Scientist: How does a nanobody grip a surface where lysines, arginines and acidic side chains crowd around a little exposed leucine? That is the problem posed by this site on MraZ, a transcriptional regulator from the Bacteroidota/Chlorobiota group.

The target is: MTFFQGSEEYVLDNKGRVTIPPYMRRALSPEARETFTITRGVRKCIIAYPIDQWEKIQHKLMELNPFNPENDKIITFLTMFCKEVTLDAQNRILIPKDLLTYAKIDTKALIVGKIDHIEIWNPEEFARIYSFDEEEYAQIFEKVLGTNHYNNQESKYEANEPKQV

The starting nanobody is: EVQLLESGGGLVQPGGSLRLSCAASGRPVIFEFMAWFRQAPGKERELVSEIDKDGDADYADSVKGRFTISRDNSKNTLYLQMNSLKPEDTAVYYCNAEEDTPVRTVAYWGQGTLVTVSS

The predicted pose of the binder on its target:
């Protein structure tokens, strides 16, 4: 089962190649053939899905009502900048300059695991966006992952679905 | 269809020299990167040297100063000049090339050529 986790900072080479961490490469399924679809993230980052995981995203996109303007914008944004990149023999991917420019990545990239995909960030932009105060984080954590509290109060069935990080 | 074919391997004494060539055939393409890898018996395949389309080259520490990579984009051919050969250089040498298209990167591998350094 594909599950990307952790983060690691790497320096890009002068041609735009970045290493993918060993533990994230080990999470790839054989069906991915060491190949990612990369594109622009919704925020100023690059998203990288193994091709087998990208197929699942494609199926979801195909189910959207294309006459809904918000759906059309999401489909367009995600698909128009796609490129398939395969790990080279030194376990790097070549990132096109237009994606690096979009993500504001110059020489340093933070590689972040996000369960079914990887995100590639300017480290300073990531820190700016994912800044929480301690109390806010604790409230979000309890709201999303408070399964034990919910189980103690709910003697019936399946209100337990919303417990994801 | 792009195919890579290595040549120039063989048996050589320690201290000798060999020149490997890798010719690309099929449709015309300028590869973003070309490289030589080698695999000795019982060992993992390792990078020997890499060169980009502009001629910028990198070398493994074990071969630096002894090996020289070059490419001729007009002939679509990769070369490896191997001097001062040592028994430790004995391996099957593989040509590798990466094509960078607007929609994907594509890797190509040759079948390999054997280099044996022995008395």

Colleague: Burying charges costs hydration, so they need partners in return. All structures and outcomes here are computed, with each effect judged by comparing predicted interfaces, and nothing is measured. Nanobody numbering is sequential, and each round mutates the best nanobody so far, the parent.

Scientist: Take P102G. Pro102 in CDR3 only grazes target Lys83.

Colleague: It is predicted to be severely damaging, leaving no reliable pose. So faint a contact cannot explain that; proline's ring may hold the loop in shape.

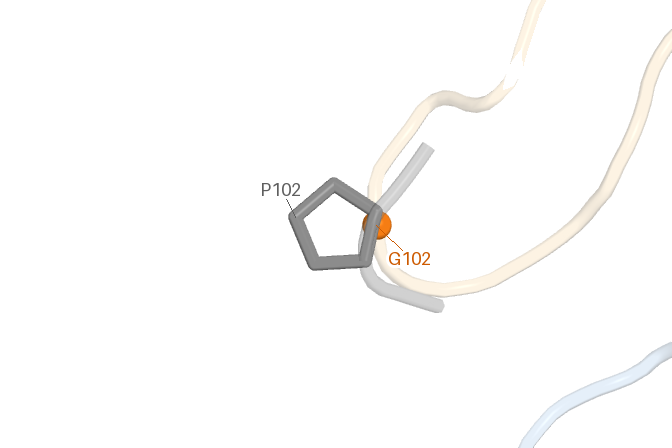
P102G, with no target residue near enough to draw; close-ups show old side chains in gray, new ones in orange and target residues in blue. Only one of the repeated predictions is pictured each time, with dashes for its possible hydrogen bonds; only those that persist from model to model count as bonds in the text.

Scientist: And E32Y? Glu32 in CDR1 just brushes target Leu94.

Colleague: This is predicted to be very damaging too, and the placement becomes uncertain. The contacts don't say whether added bulk or lost charge is responsible.

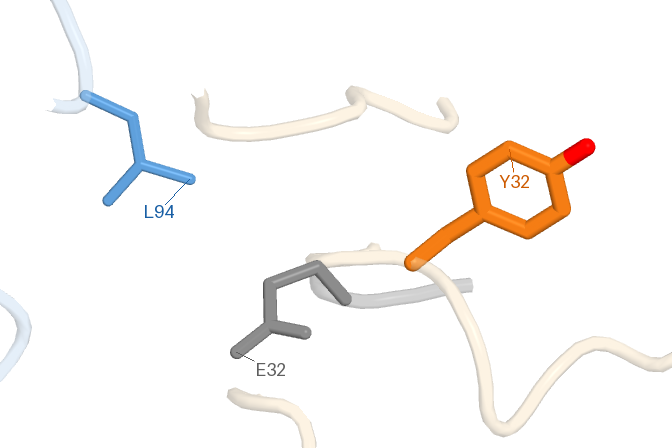
E32Y overlaid on the parent's pose, with target Leu94.

Scientist: What about V106A, where CDR3's Val106 has no stable target contact?

Colleague: That is predicted to be advantageous, and it becomes the parent. Alanine makes no stable contact either, so any benefit is presumably indirect, perhaps through loop conformation.

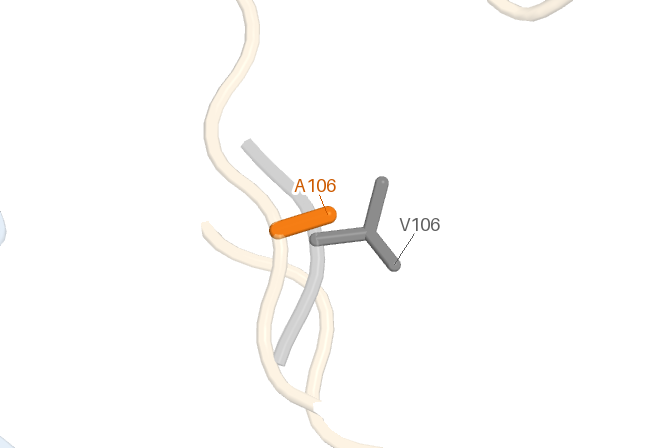
V106A, with no target residue near enough to draw.

Scientist: In V103I, the old CDR3 valine shares a backbone hydrogen bond with target Glu84.

Colleague: Isoleucine is predicted to be tolerated, with no real change, so the parent stays. The bond persists, as it can when only main-chain atoms are involved.

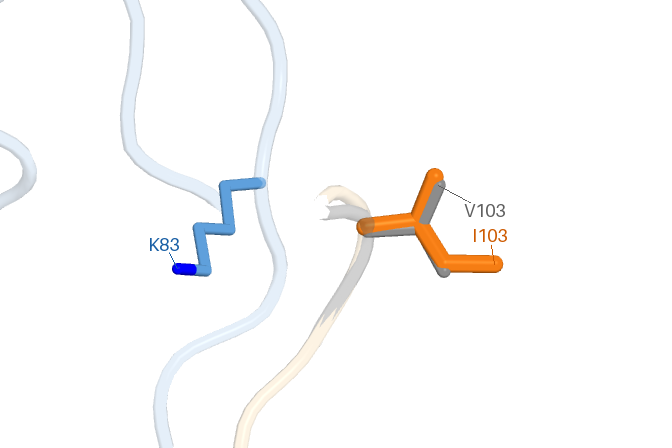
V103I beside target Lys83.

Scientist: How about F33L? Phe33 in CDR1 rests against target Lys15 and Arg17.

Colleague: The swap is predicted to be highly damaging. Leucine reaches only Arg17, and the nanobody's Glu50 loses its salt bridge to that arginine. A flat aromatic ring probably supports these long, positive side chains better.

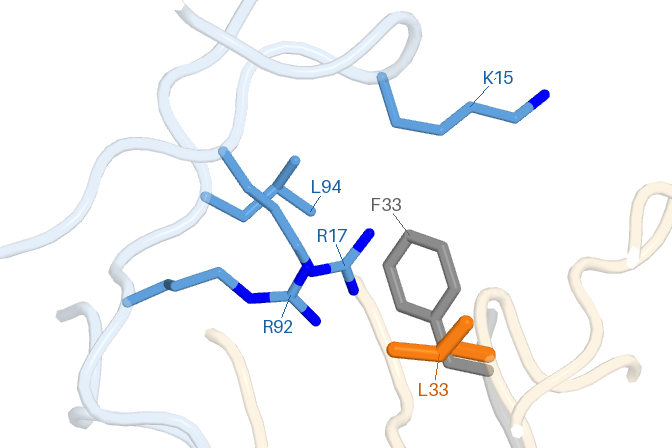
F33L with target Lys15, Arg17, Arg92 and Leu94.

Scientist: Consider T105K in CDR3. Thr105 pairs backbones with target Glu84, hydrogen-bonds to the Thr86 backbone and touches Leu94.

Colleague: Lysine is predicted to be severely damaging. No dependable pose emerges. A long, charged chain probably cannot replace a compact hydroxyl-bearing one against this strand.

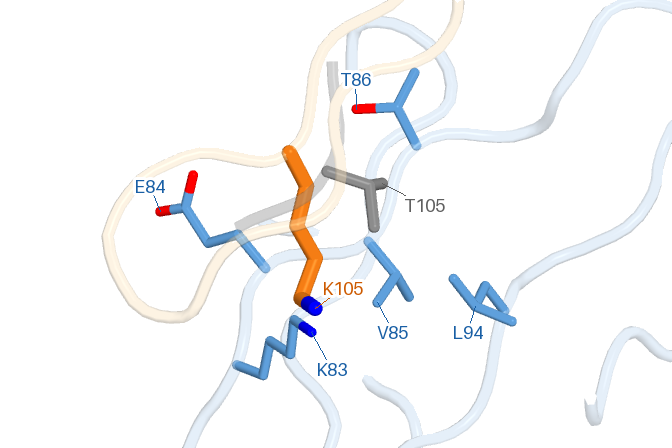
T105K overlaid on the parent's pose, with target Lys83, Glu84, Val85, Thr86 and Leu94.

Scientist: What does D56P do? Asp56 in CDR2 forms a salt bridge with target Lys15.

Colleague: It is predicted to be damaging. Proline keeps no lasting contact, and the missing charge or a constrained backbone could be the cause.

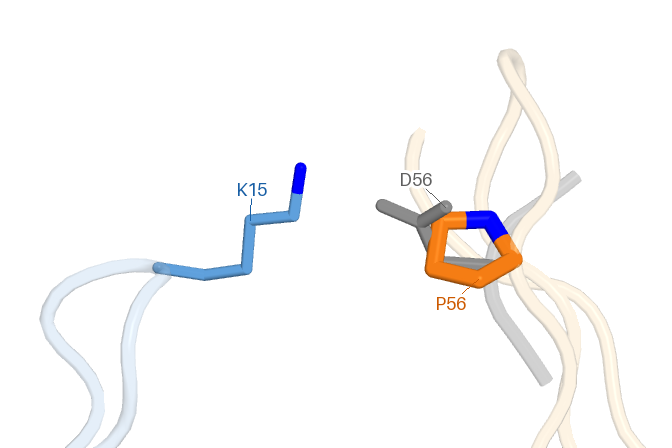
D56P with target Lys15.

Scientist: And D56W, replacing that same salt-bridging aspartate?

Colleague: Tryptophan is also predicted to be damaging. It merely skims target Asn14. Two very different replacements both forfeit the pairing with Lys15, suggesting that the charge matters.

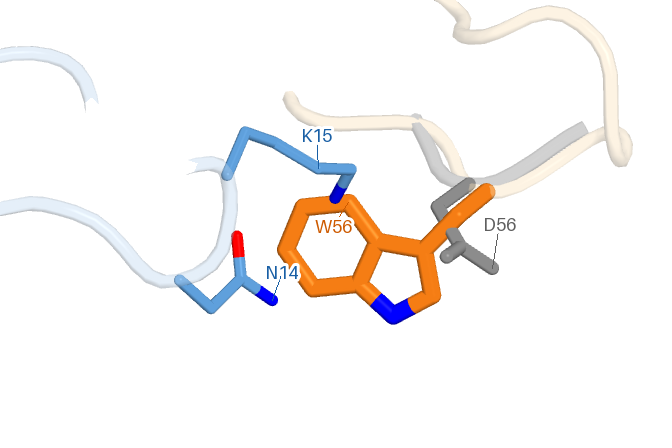
D56W with target Asn14 and Lys15.

Scientist: V103T revisits the valine whose backbone bonds to target Glu84.

Colleague: The mutation is predicted to be tolerated, without gain, and is not kept. The bond survives, apparently indifferent to side-chain polarity.

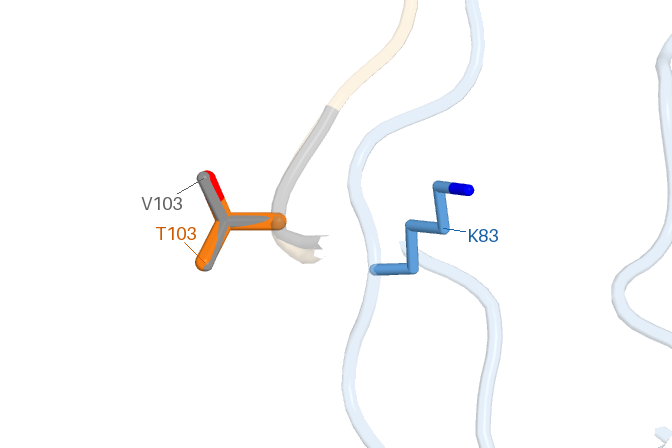
V103T beside target Lys83.

Scientist: What of A107I? Ala107 in CDR3 makes no consistent contact.

Colleague: Isoleucine is predicted to be advantageous, and joins V106A in the parent. It now lies against target Thr86 and Asp88, probably covering surface that alanine is too short to reach.

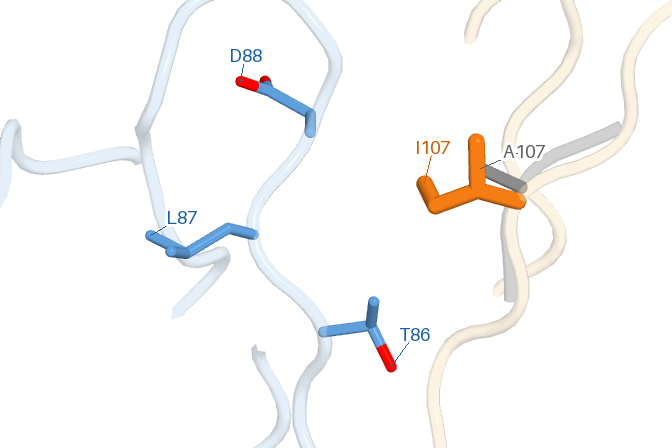
A107I with target Thr86, Leu87 and Asp88.

Scientist: Then D54Y in CDR2. Asp54 bridges to target Lys15 in the starting design, but hardly reaches it in this parent.

Colleague: That is predicted to be tolerated, ranking about level, so the parent is unchanged. Tyrosine finds no regular partner, but there seems little left to lose.

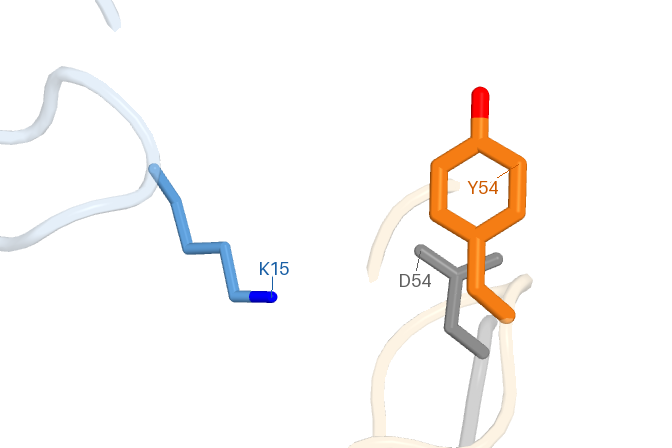
D54Y with target Lys15.

Scientist: What happens with F33K? In this parent, Phe33 contacts target Lys15, Arg17 and Leu94.

Colleague: It is predicted to be heavily damaging, with no trustworthy pose. Removing the ring and putting positive charge beside two positive residues probably both hurt.

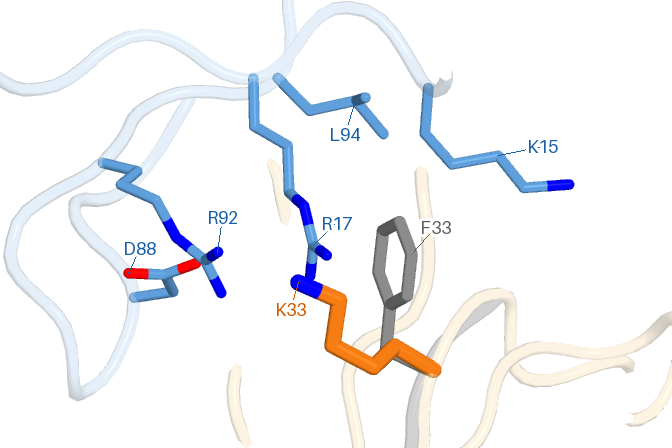
F33K overlaid on the parent's pose, with target Lys15, Arg17, Asp88, Arg92 and Leu94.

Scientist: And T105P? Thr105 retains its bonds to target Glu84 and Thr86, and nestles against Val85 and Leu94.

Colleague: Proline is predicted to be very damaging. The complex has no well-defined arrangement. Proline lacks a backbone NH and, like lysine, a hydroxyl, so threonine's hydrogen bonding and fit both look important.

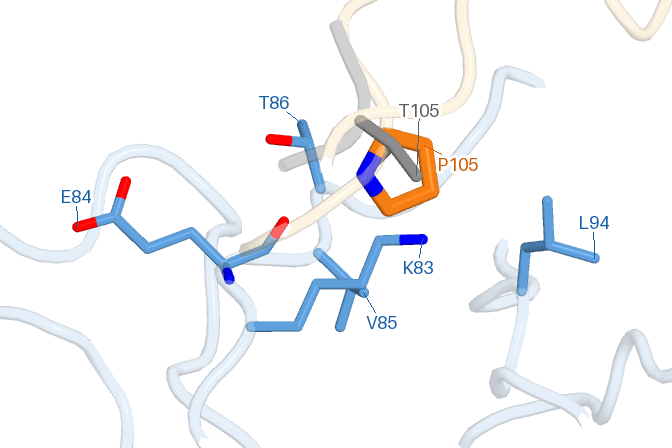
T105P overlaid on the parent's pose, with target Lys83, Glu84, Val85, Thr86 and Leu94.

Scientist: F33R puts arginine where the ring meets target Lys15, Arg17 and Leu94.

Colleague: This is predicted to be severely damaging, again without a credible pose. Repulsion may contribute, but neutral leucine also fares badly, so losing the ring is the likely common cause.

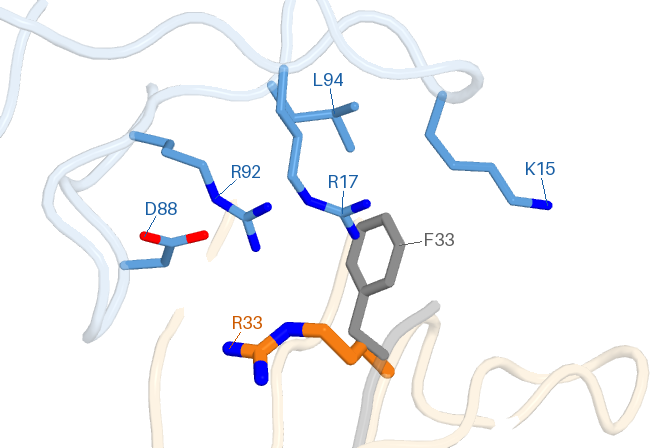
F33R with target Lys15, Arg17, Asp88, Arg92 and Leu94.

Scientist: How about R104Y in CDR3? Arg104 leans on target Glu84, though without the starting design's salt bridge.

Colleague: Tyrosine is predicted to be tolerated, about equal to the parent, which stands. It leans on Glu84 too, so positive charge seems dispensable.

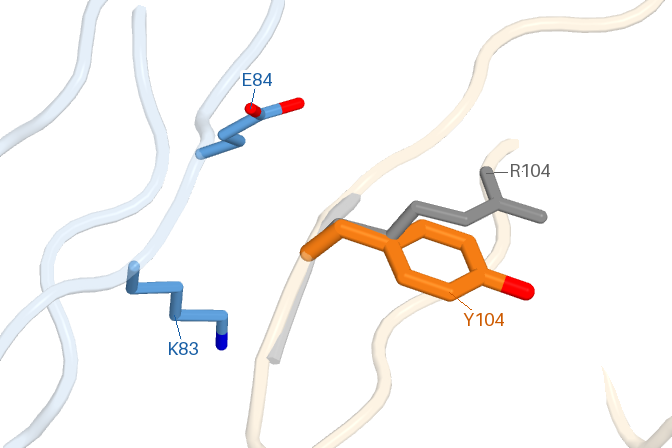
R104Y with target Lys83 and Glu84.

Scientist: And R104K, which keeps the charge next to target Glu84?

Colleague: Lysine is likewise predicted to be tolerated, bringing no benefit, and is not adopted. The contact remains; any of these three side chains can apparently supply it.

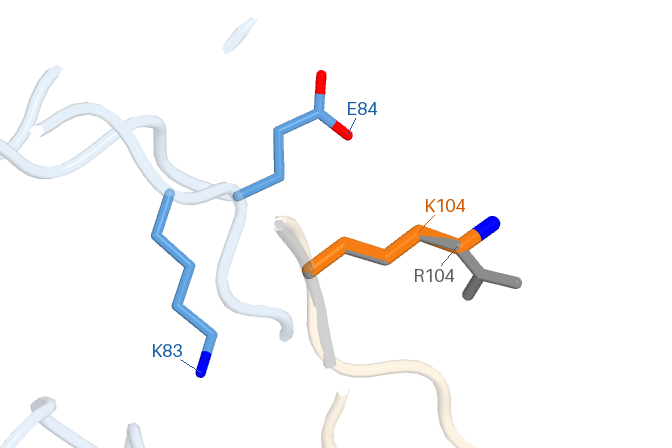
R104K with target Lys83 and Glu84.

Scientist: What about D52Y? Asp52 in CDR2 both presses against target Lys15 and forms a salt bridge with it.

Colleague: That mutation is predicted to be highly damaging, and the pose can no longer be trusted. Tyrosine removes the countercharge and probably crowds a close fit.

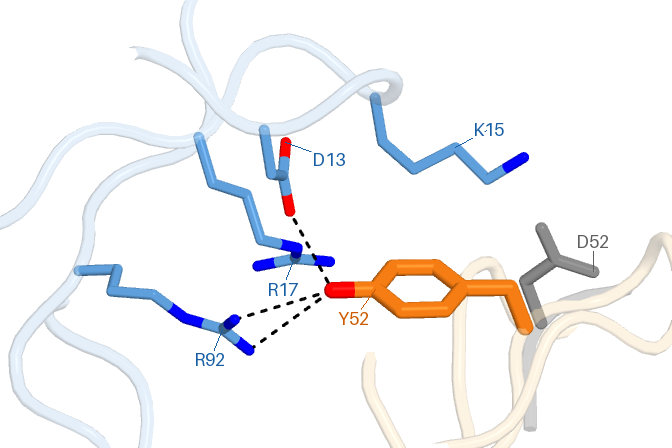
D52Y with target Asp13, Lys15, Arg17 and Arg92.

Scientist: V103Y puts a ring on the position that pairs backbones with target Glu84.

Colleague: It is predicted to be tolerated, with no appreciable difference, so the parent remains. The bond holds again, suggesting that the main chain does the work.

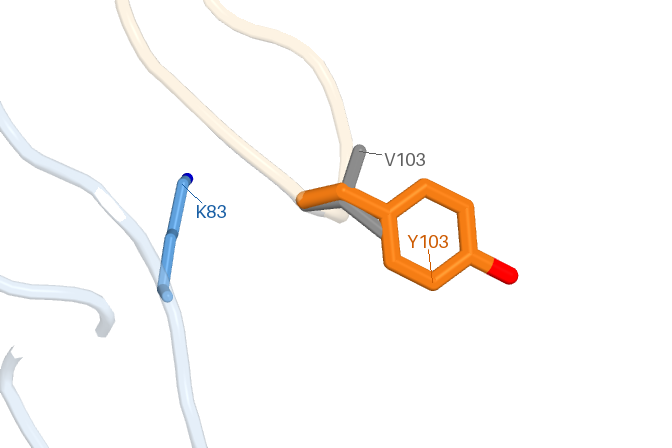
V103Y beside target Lys83.

Scientist: Which design comes out best?

Colleague: The one carrying V106A and A107I. It is predicted to be far better than the start, with a confidently modelled interface.

Its sequence is: EVQLLESGGGLVQPGGSLRLSCAASGRPVIFEFMAWFRQAPGKERELVSEIDKDGDADYADSVKGRFTISRDNSKNTLYLQMNSLKPEDTAVYYCNAEEDTPVRTAIYWGQGTLVTVSS

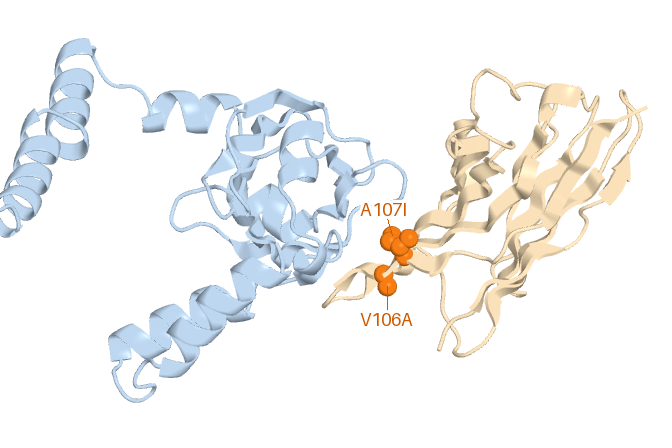
The final complex, with the target in pale blue, the nanobody in pale orange and the mutated side chains as orange spheres.

Scientist: So what does this target want from a binder?

Colleague: The predictions favor an aromatic ring and acidic partners at its positive patch: nanobody Phe33 against target Lys15, Arg17 and Leu94, and Asp52 paired with Lys15. Asp56 is worth keeping, although its bridge is absent from the final model. Nanobody Glu50 pairs with target Arg17 and Arg92, Asp100 with Lys83, and framework Phe37 and Trp109 cover Ala89, but none of those four is tested by mutation.

Along the target strand around Glu84, they favor backbone pairing from CDR3, with compact, hydrogen-bonding Thr105, small Ala106, and hydrophobic Ile107 reaching target Thr86 and Asp88. Nanobody positions 54, 103 and 104 accept the substitutions tried. They argue against aliphatic or positive side chains at 33, tyrosine at 52, and lysine or proline at 105. They also favor retaining Glu32 and Pro102, whose faint contacts understate their apparent importance.